Fitting a helical minibinder to a CheY-like protein

A tryptophan, with its broad indole ring, was the most distinctive residue of the site studied here. It lay on a helix of a CheY-like chemotaxis protein from Massilia, in a surface that mixed aliphatic and aromatic side chains with charged ones. The binder was a miniprotein of 64 residues. All structures and effects on binding described here came from computer prediction, and none from experiment.

Target sequence: MTKTDNAAKKVILVVEDLPFDAEFTLQALEKFEGSVDVDVARDGWDALVLMKQRHFDLILMDLKMPRMDGFETMILMRGYQLQYDVPLIILTNSDLHTDRERARQLGAVDYVHKSGDLARFRSALQATVEKHMRI

Starting binder sequence: QDLAKVLSELFEEFEQIYKDYKKQMEEKIAEGKFNKSILKGFFLFLEGYYAFLIFLEELLEKLQ

In silico complex, binder last:
């Protein structure tokens, strides 16, 4: 009766080029502090470098980023077979159905709209994380 | 200096080719005509494009 159960912390990758958007995302993730570690990448290329080095339990990724955007990143993730079984959630300002459909075809499992008031974004992001990742 | 100018011009030309190809692929995806062969072709193109861009950026930085 002295066995100690250790649950490894979950690790979320946030891929976001704009510092303010990244900060809003990190603030929403504070709800899971103690259970989750968060890594941040500033574009798709940096995200791919991190993905080749370690496993993530959830990926939150913007579609529009300089140098390498979210669509290109998903294509390269798929071709390299990186993070094969990991839920990928798109963070987007886009209201375009075609953007969401393209992301779904490339492997995204859910979407969180970034526009609107901060409280709505926080609640939607938190609910989506809980939906796709057991904490 | 002359090498850096030539490389910068090559970078711009390669970027234009990339933009044209990306537009064509995005149109196919938007139309729902997405298949494994098209994805593989786009993957190979992106891999080559970004590998070259990273190499070129590093070379230009060293020439600076």
């Amino acid at each position: 009766m002295t066995k100690t159960d250790n649950a490894a912390k979950k690790v979320i990758l946030v891929v976001e080029d704009l510092p303010f958007d990244a900060e809003f995302t990190l603030q929403a993730l504070e709800k899971f502090e103690g259970s989750v570690d968060v890594d941040v990448a500033r574009d798709g290329w940096d995200a791919l470098v991190l993905m080749k080095q370690r496993h993530f339990d959830l990926i939150l990724m913007d579609l529009k980023m300089p140098r390498m955007d979210g669509f290109e990143t998903m294509i390269l993730m798929r071709g390299y077979q990186l993070q094969y079984d990991v839920p990928l959630i798109i963070l987007t300002n886009s209201d375009l159905h075609t953007d969401r459909e393209r992301a779904r075809q490339l492997g995204a499992v859910d979407y969180v709209h970034k526009s609107g008031d901060l409280a709505r974004f926080r609640s939607a992001l938190q609910a989506t994380v809980e939906k796709h990742m057991r904490i | 200096q002359d090498l850096a100018k030539v490389l910068s011009e090559l970078f711009e030309e390669f970027e234009q080719i990339y933009k044209d190809y990306k537009k064509q692929m995005e149109e196919k995806i938007a139309e729902g005509k997405f298949n494994k062969s098209i994805l593989k072709g786009f993957f190979l193109f992106l891999e080559g494009y970004y590998a070259f861009l990273i190499f070129l950026e590093e070379l230009l930085e060293k020439l600076q």

In the starting model, the binder's first helix offered Tyr18 for a hydrogen bond to target Glu72, and Lys22 for salt bridges to Asp69 and Glu72. Binder Ile29 lay against target Arg102, and Phe34, in the following loop, met Gln105 and Leu106. On the second helix, Leu39, Phe42, Phe43 and Leu46 covered a stretch of the target running from Glu72 to Tyr80. Further along, binder Tyr50 and Ile54 reached the tryptophan, Trp45. Each round tested a substitution in the current lead, which at first was this design.

Round 1 tested E47F, which was predicted to weaken binding. Glu47, on the binder's second helix, had rested against target Tyr80 and formed a hydrogen bond with it. Phenylalanine could not keep that bond, a plausible cost, but the variant could not be placed reliably enough to show what its ring did instead.

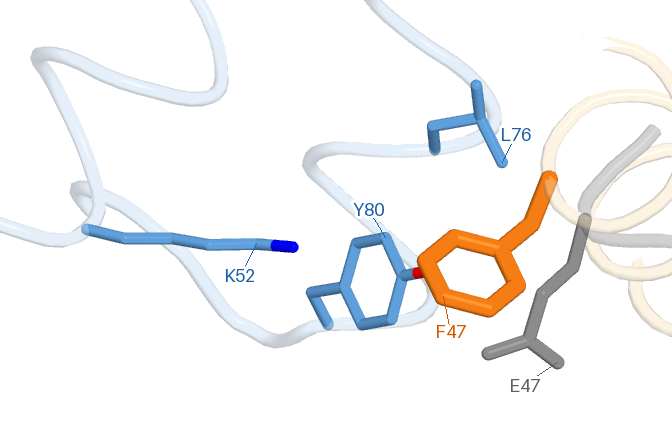
E47F is overlaid on the earlier design's pose near target Lys52, Leu76 and Tyr80, with the old side chain in gray, the new one in orange and target residues in blue. Dashes in these pictures mark polar contacts in a single prediction; the text follows the consensus of the predictions, so the two can differ.

F43Q, in round 2, was expected to reduce affinity. Binder Phe43, one helical turn earlier, had covered target Leu76, Gly79 and Tyr80. The variant's position was uncertain, though a polar amide would probably be a poor partner for this largely nonpolar patch, shedding water for little in return.

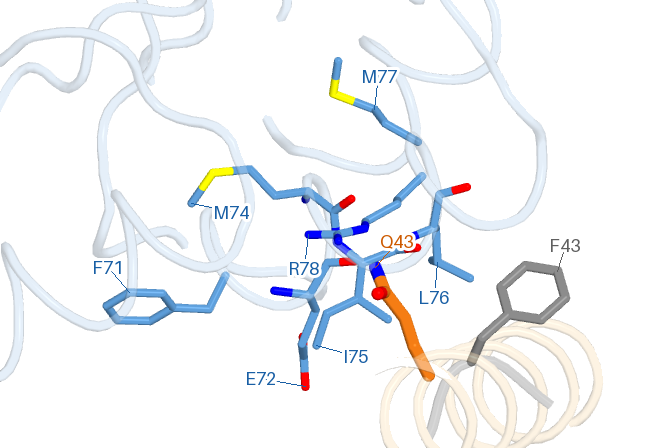
F43Q is superimposed on the earlier design's pose beside the target segment from Phe71 to Arg78.

In round 3, E57W was predicted to weaken binding. Glu57, far along the binder's second helix, had formed a salt bridge with Arg67 in a target loop. Tryptophan can stack against arginine, but no dependable model emerged to suggest that it did so here. Either the lost charge or the added bulk could have been responsible.

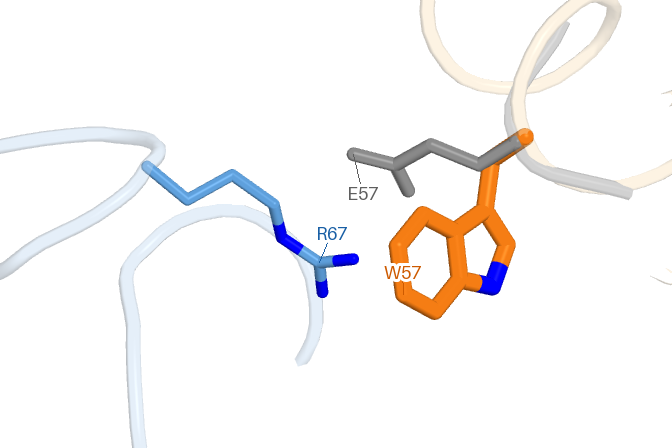
E57W is shown on the earlier design's pose with target Arg67.

Round 4 brought L46A and an expected drop in affinity. Binder Leu46 had sat in the middle of the interface, against target Glu72, Ile75 and Leu76. Although the new arrangement was unresolved, a methyl group would probably fall short of the surface that leucine had covered.

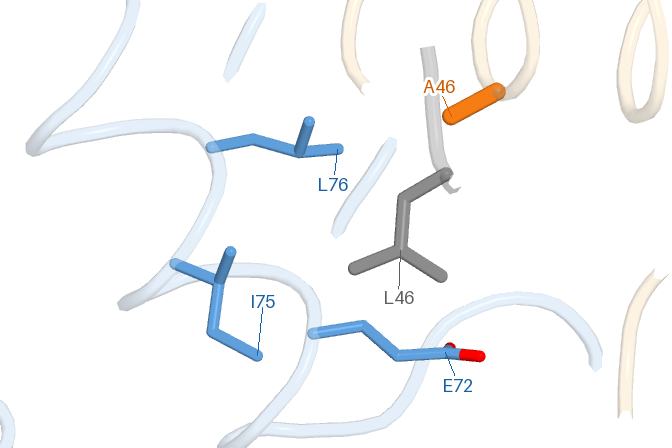
L46A appears with target Glu72, Ile75 and Leu76.

E47R, in round 5, was predicted to leave binding about the same. Arginine reversed the charge of the binder residue beside target Tyr80, while retaining a long side chain capable of hydrogen bonding. That may have helped, but the placement was too doubtful to tell, and the substitution was not kept.

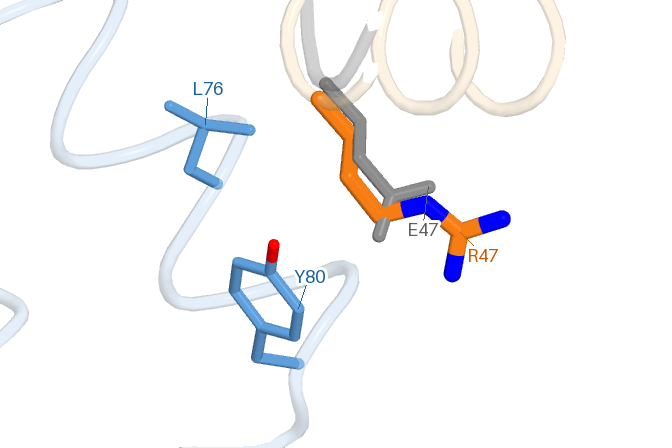
E47R is drawn near target Leu76 and Tyr80.

With I54V in round 6, the expected affinity was essentially unchanged. Binder Ile54 had leaned on target Trp45, and valine did likewise. A branched hydrophobic side chain one carbon smaller was apparently sufficient for this contact. The starting design remained the current lead.

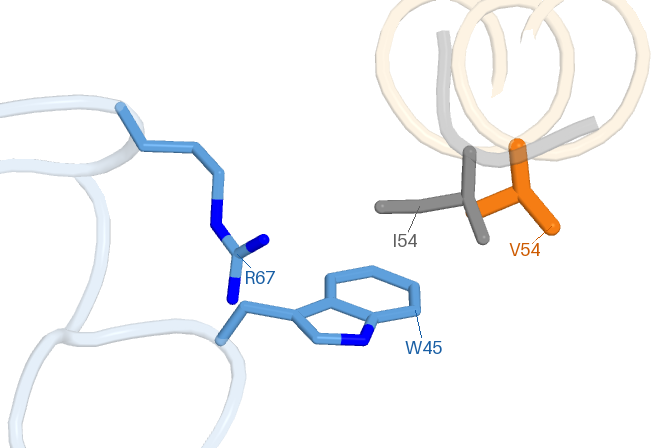
I54V is shown alongside target Trp45 and Arg67.

Round 7 tested L46H, and binding was predicted to weaken. Histidine put a flat, polar ring where binder Leu46 had met target Glu72, Ile75 and Leu76, and the variant found no trustworthy position. Taken with the alanine result, this suggested that the position needed both bulk and aliphatic character.

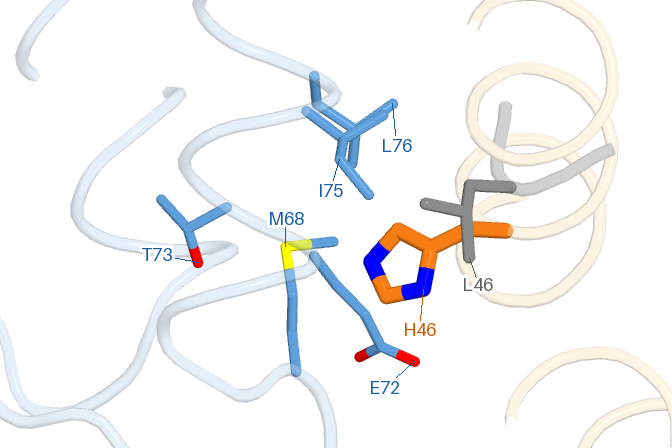
L46H is laid over the earlier design's pose among target Met68, Glu72, Thr73, Ile75 and Leu76.

The substitution in round 8, F43Y, was expected to reduce affinity. Tyrosine kept the binder's aromatic ring and added a hydroxyl at the position facing target Leu76, Gly79 and Tyr80. The model was too uncertain to give new contacts, but the patch may have had neither room nor a partner for the extra polar group.

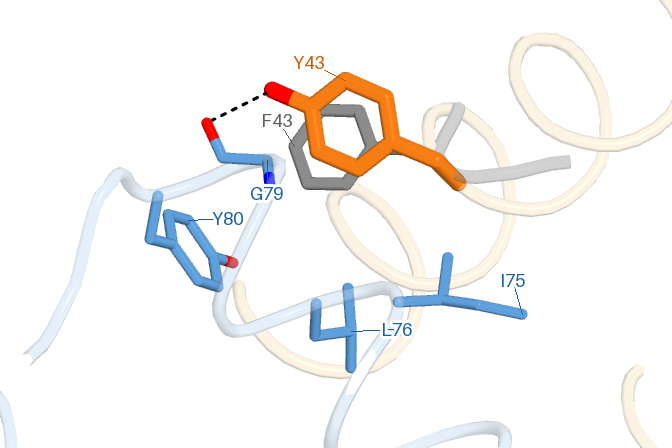
F43Y is drawn with target Ile75, Leu76, Gly79 and Tyr80.

For E47T, in round 9, the prediction was weaker binding. Threonine is polar, but it is short and branched close to the backbone, so it may have been unable to reach target Tyr80 as binder Glu47 had. Without a reliable structure this remained conjecture.

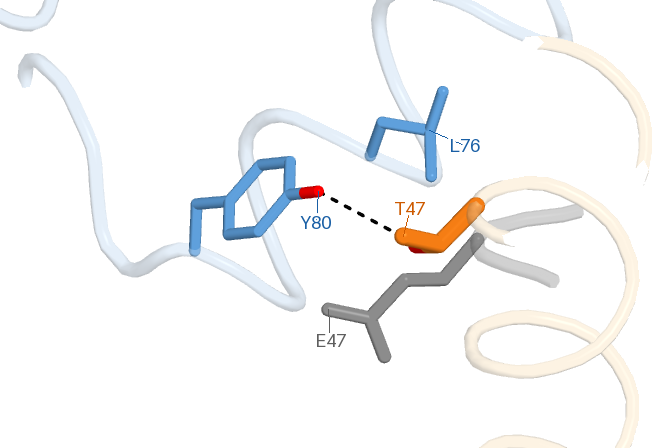
E47T appears near target Leu76 and Tyr80.

Round 10 introduced A30D, which was predicted to strengthen binding. Ala30, on the binder's first helix, had only grazed target Arg102. Aspartate formed a salt bridge with it, and binder Glu26, a turn away, also came to rest against that arginine. The gain probably came from giving a positive side chain an acidic partner. This variant became the current lead.

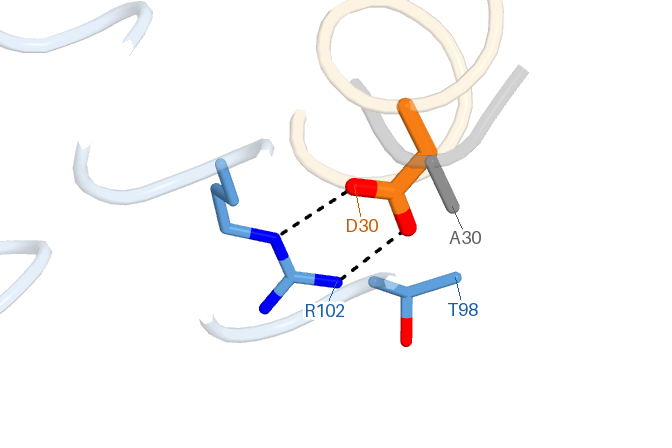
A30D is shown with target Thr98 and Arg102.

F43A, added in round 11, was expected to enhance affinity by a large margin. Despite its size, alanine touched the same target residues as phenylalanine had: Leu76, Gly79 and Tyr80. Elsewhere, binder Ile29 left target Arg102 for the hydrophobic Ile75 and Leu106, and binder Lys40 gained contact with Tyr80. Binder Glu26 no longer lay near the like charge of target Asp69, while Lys22 lost its close packing with Glu72 but kept the salt bridge.

Glycine has no side chain, so a helix can approach closely at target Gly79 if the opposing residue is small. The phenyl ring had probably hindered that fit, and glutamine and tyrosine would have remained bulky while adding polarity. The A30D/F43A design became the current lead.

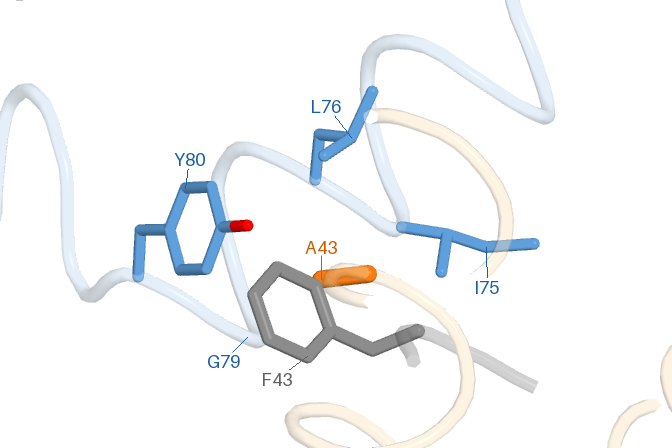
F43A is drawn against target Ile75, Leu76, Gly79 and Tyr80.

In round 12, A51R made no appreciable difference to predicted binding. Ala51, on the binder's second helix, touched target Trp45. Arginine preserved that contact but brought a positive charge close to target Lys52, so any benefit from the longer side chain may have been offset by repulsion. Alanine was retained.

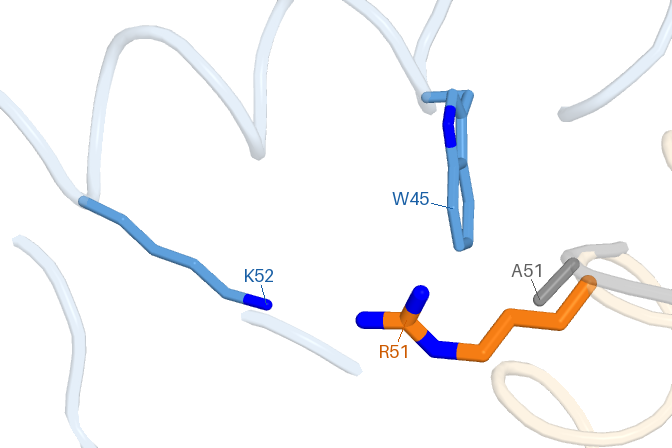
A51R is shown with target Trp45 and Lys52.

Round 13 tested E47G, which was expected to reduce affinity. In the current lead, binder Glu47 had a richer role than at the start, lying against target Trp45 and Tyr80, hydrogen bonding to Tyr80 and forming a salt bridge with Lys52. Glycine merely brushed Trp45 and Leu76. The binder's contacts from Lys40 to Tyr80 and from Ile54 to Arg67 also disappeared. Renewed packing of binder Lys22 with target Glu72, and a salt bridge from Glu57 to Arg67, apparently did not compensate. Glycine may also have made the helix less stable.

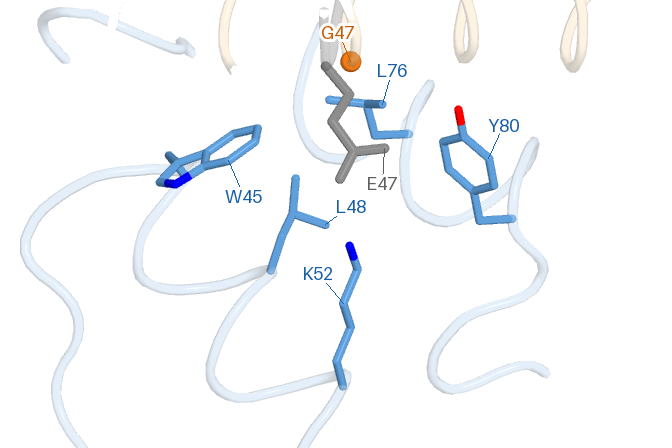
E47G appears among target Trp45, Leu48, Lys52, Leu76 and Tyr80.

E47R, tried in round 14 on the A30D/F43A background, was predicted to weaken binding. Arginine still lay against target Tyr80, but it lost the hydrogen bond and the Trp45 contact, and like charges replaced the salt bridge with Lys52. Binder Ala43 drew away from target Gly79 and Lys40 from Tyr80, while Ile29 shifted from Ile75 toward Arg102 and Gln105. The same substitution had been neutral in round 5, perhaps because the starting design had no Lys52 salt bridge to lose.

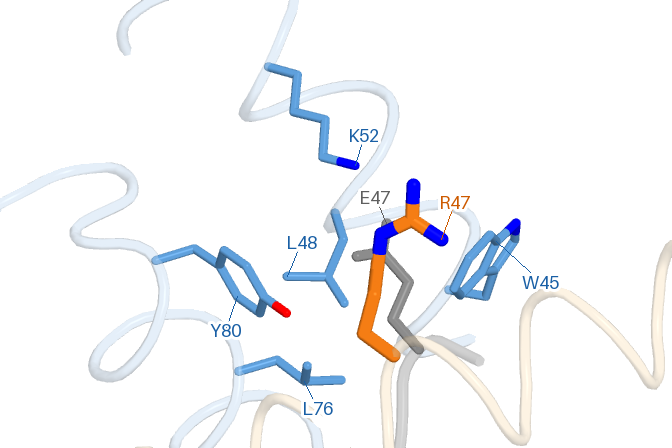
E47R is drawn with target Trp45, Leu48, Lys52, Leu76 and Tyr80.

E26N, in round 15, left the expected affinity much as it was. Binder Glu26 had by now formed its own salt bridge with target Arg102. Asparagine gave this up but stayed against the arginine, and binder Met25 gained contact with target Ile75. With Asp30 already supplying a negative charge, a further one may have mattered little. The current lead was unchanged.

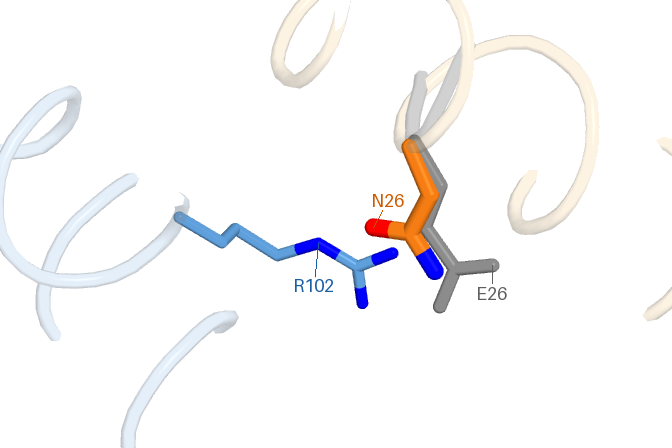
E26N is shown beside target Arg102.

Round 16 tested K23A, with no notable change predicted in binding. Neither lysine nor alanine at this position on the binder's first helix made a consistent contact with the target, which fitted the neutral result. The substitution was not adopted.

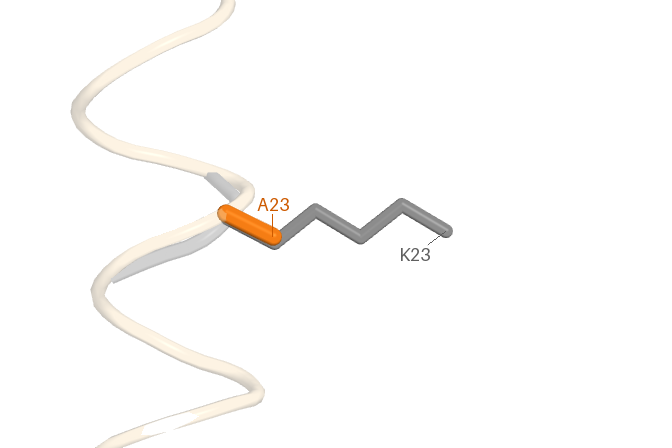
K23A is shown with no target residue near enough to be drawn.

The best design overall was A30D/F43A. It was predicted to bind far more strongly than the starting design, and its interface was modelled with confidence.

Final binder sequence: QDLAKVLSELFEEFEQIYKDYKKQMEEKIDEGKFNKSILKGFALFLEGYYAFLIFLEELLEKLQ

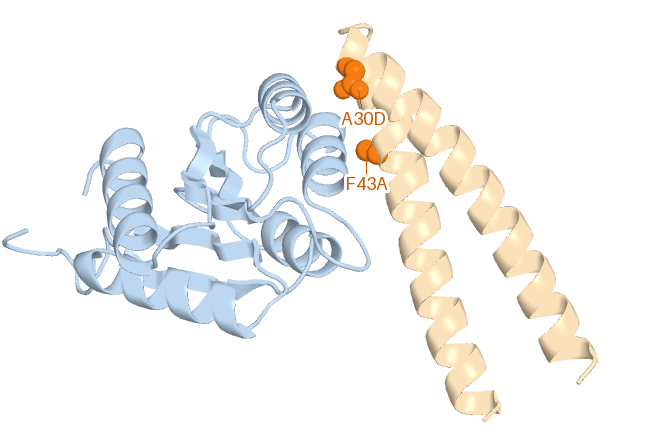
The final complex is shown with the target in pale blue, the binder in pale orange and the side chains that differ from the start as orange spheres.

For this target, the predictions favored a second helix with a small nonpolar residue at binder position 43, opposite target Gly79, and a full-sized aliphatic one such as leucine at 46, against Ile75 and Leu76. They favored glutamate at binder position 47, reaching target Lys52 and Tyr80, and aspartate at 30, paired with Arg102. Binder Tyr50 lay against target Trp45 and hydrogen bonded to Glu72 and the Arg67 backbone, while Tyr18 and Lys22 also engaged Glu72, though none of these was varied. Binder positions 23, 26, 51 and 54 tolerated the changes tried.

The choices to avoid, according to the predictions, were bulky or polar side chains at binder position 43, alanine or histidine at 46, and phenylalanine, threonine or glycine at 47. Arginine at 47 was also disfavored once that position lay near target Lys52, as was tryptophan at 57 in the starting design.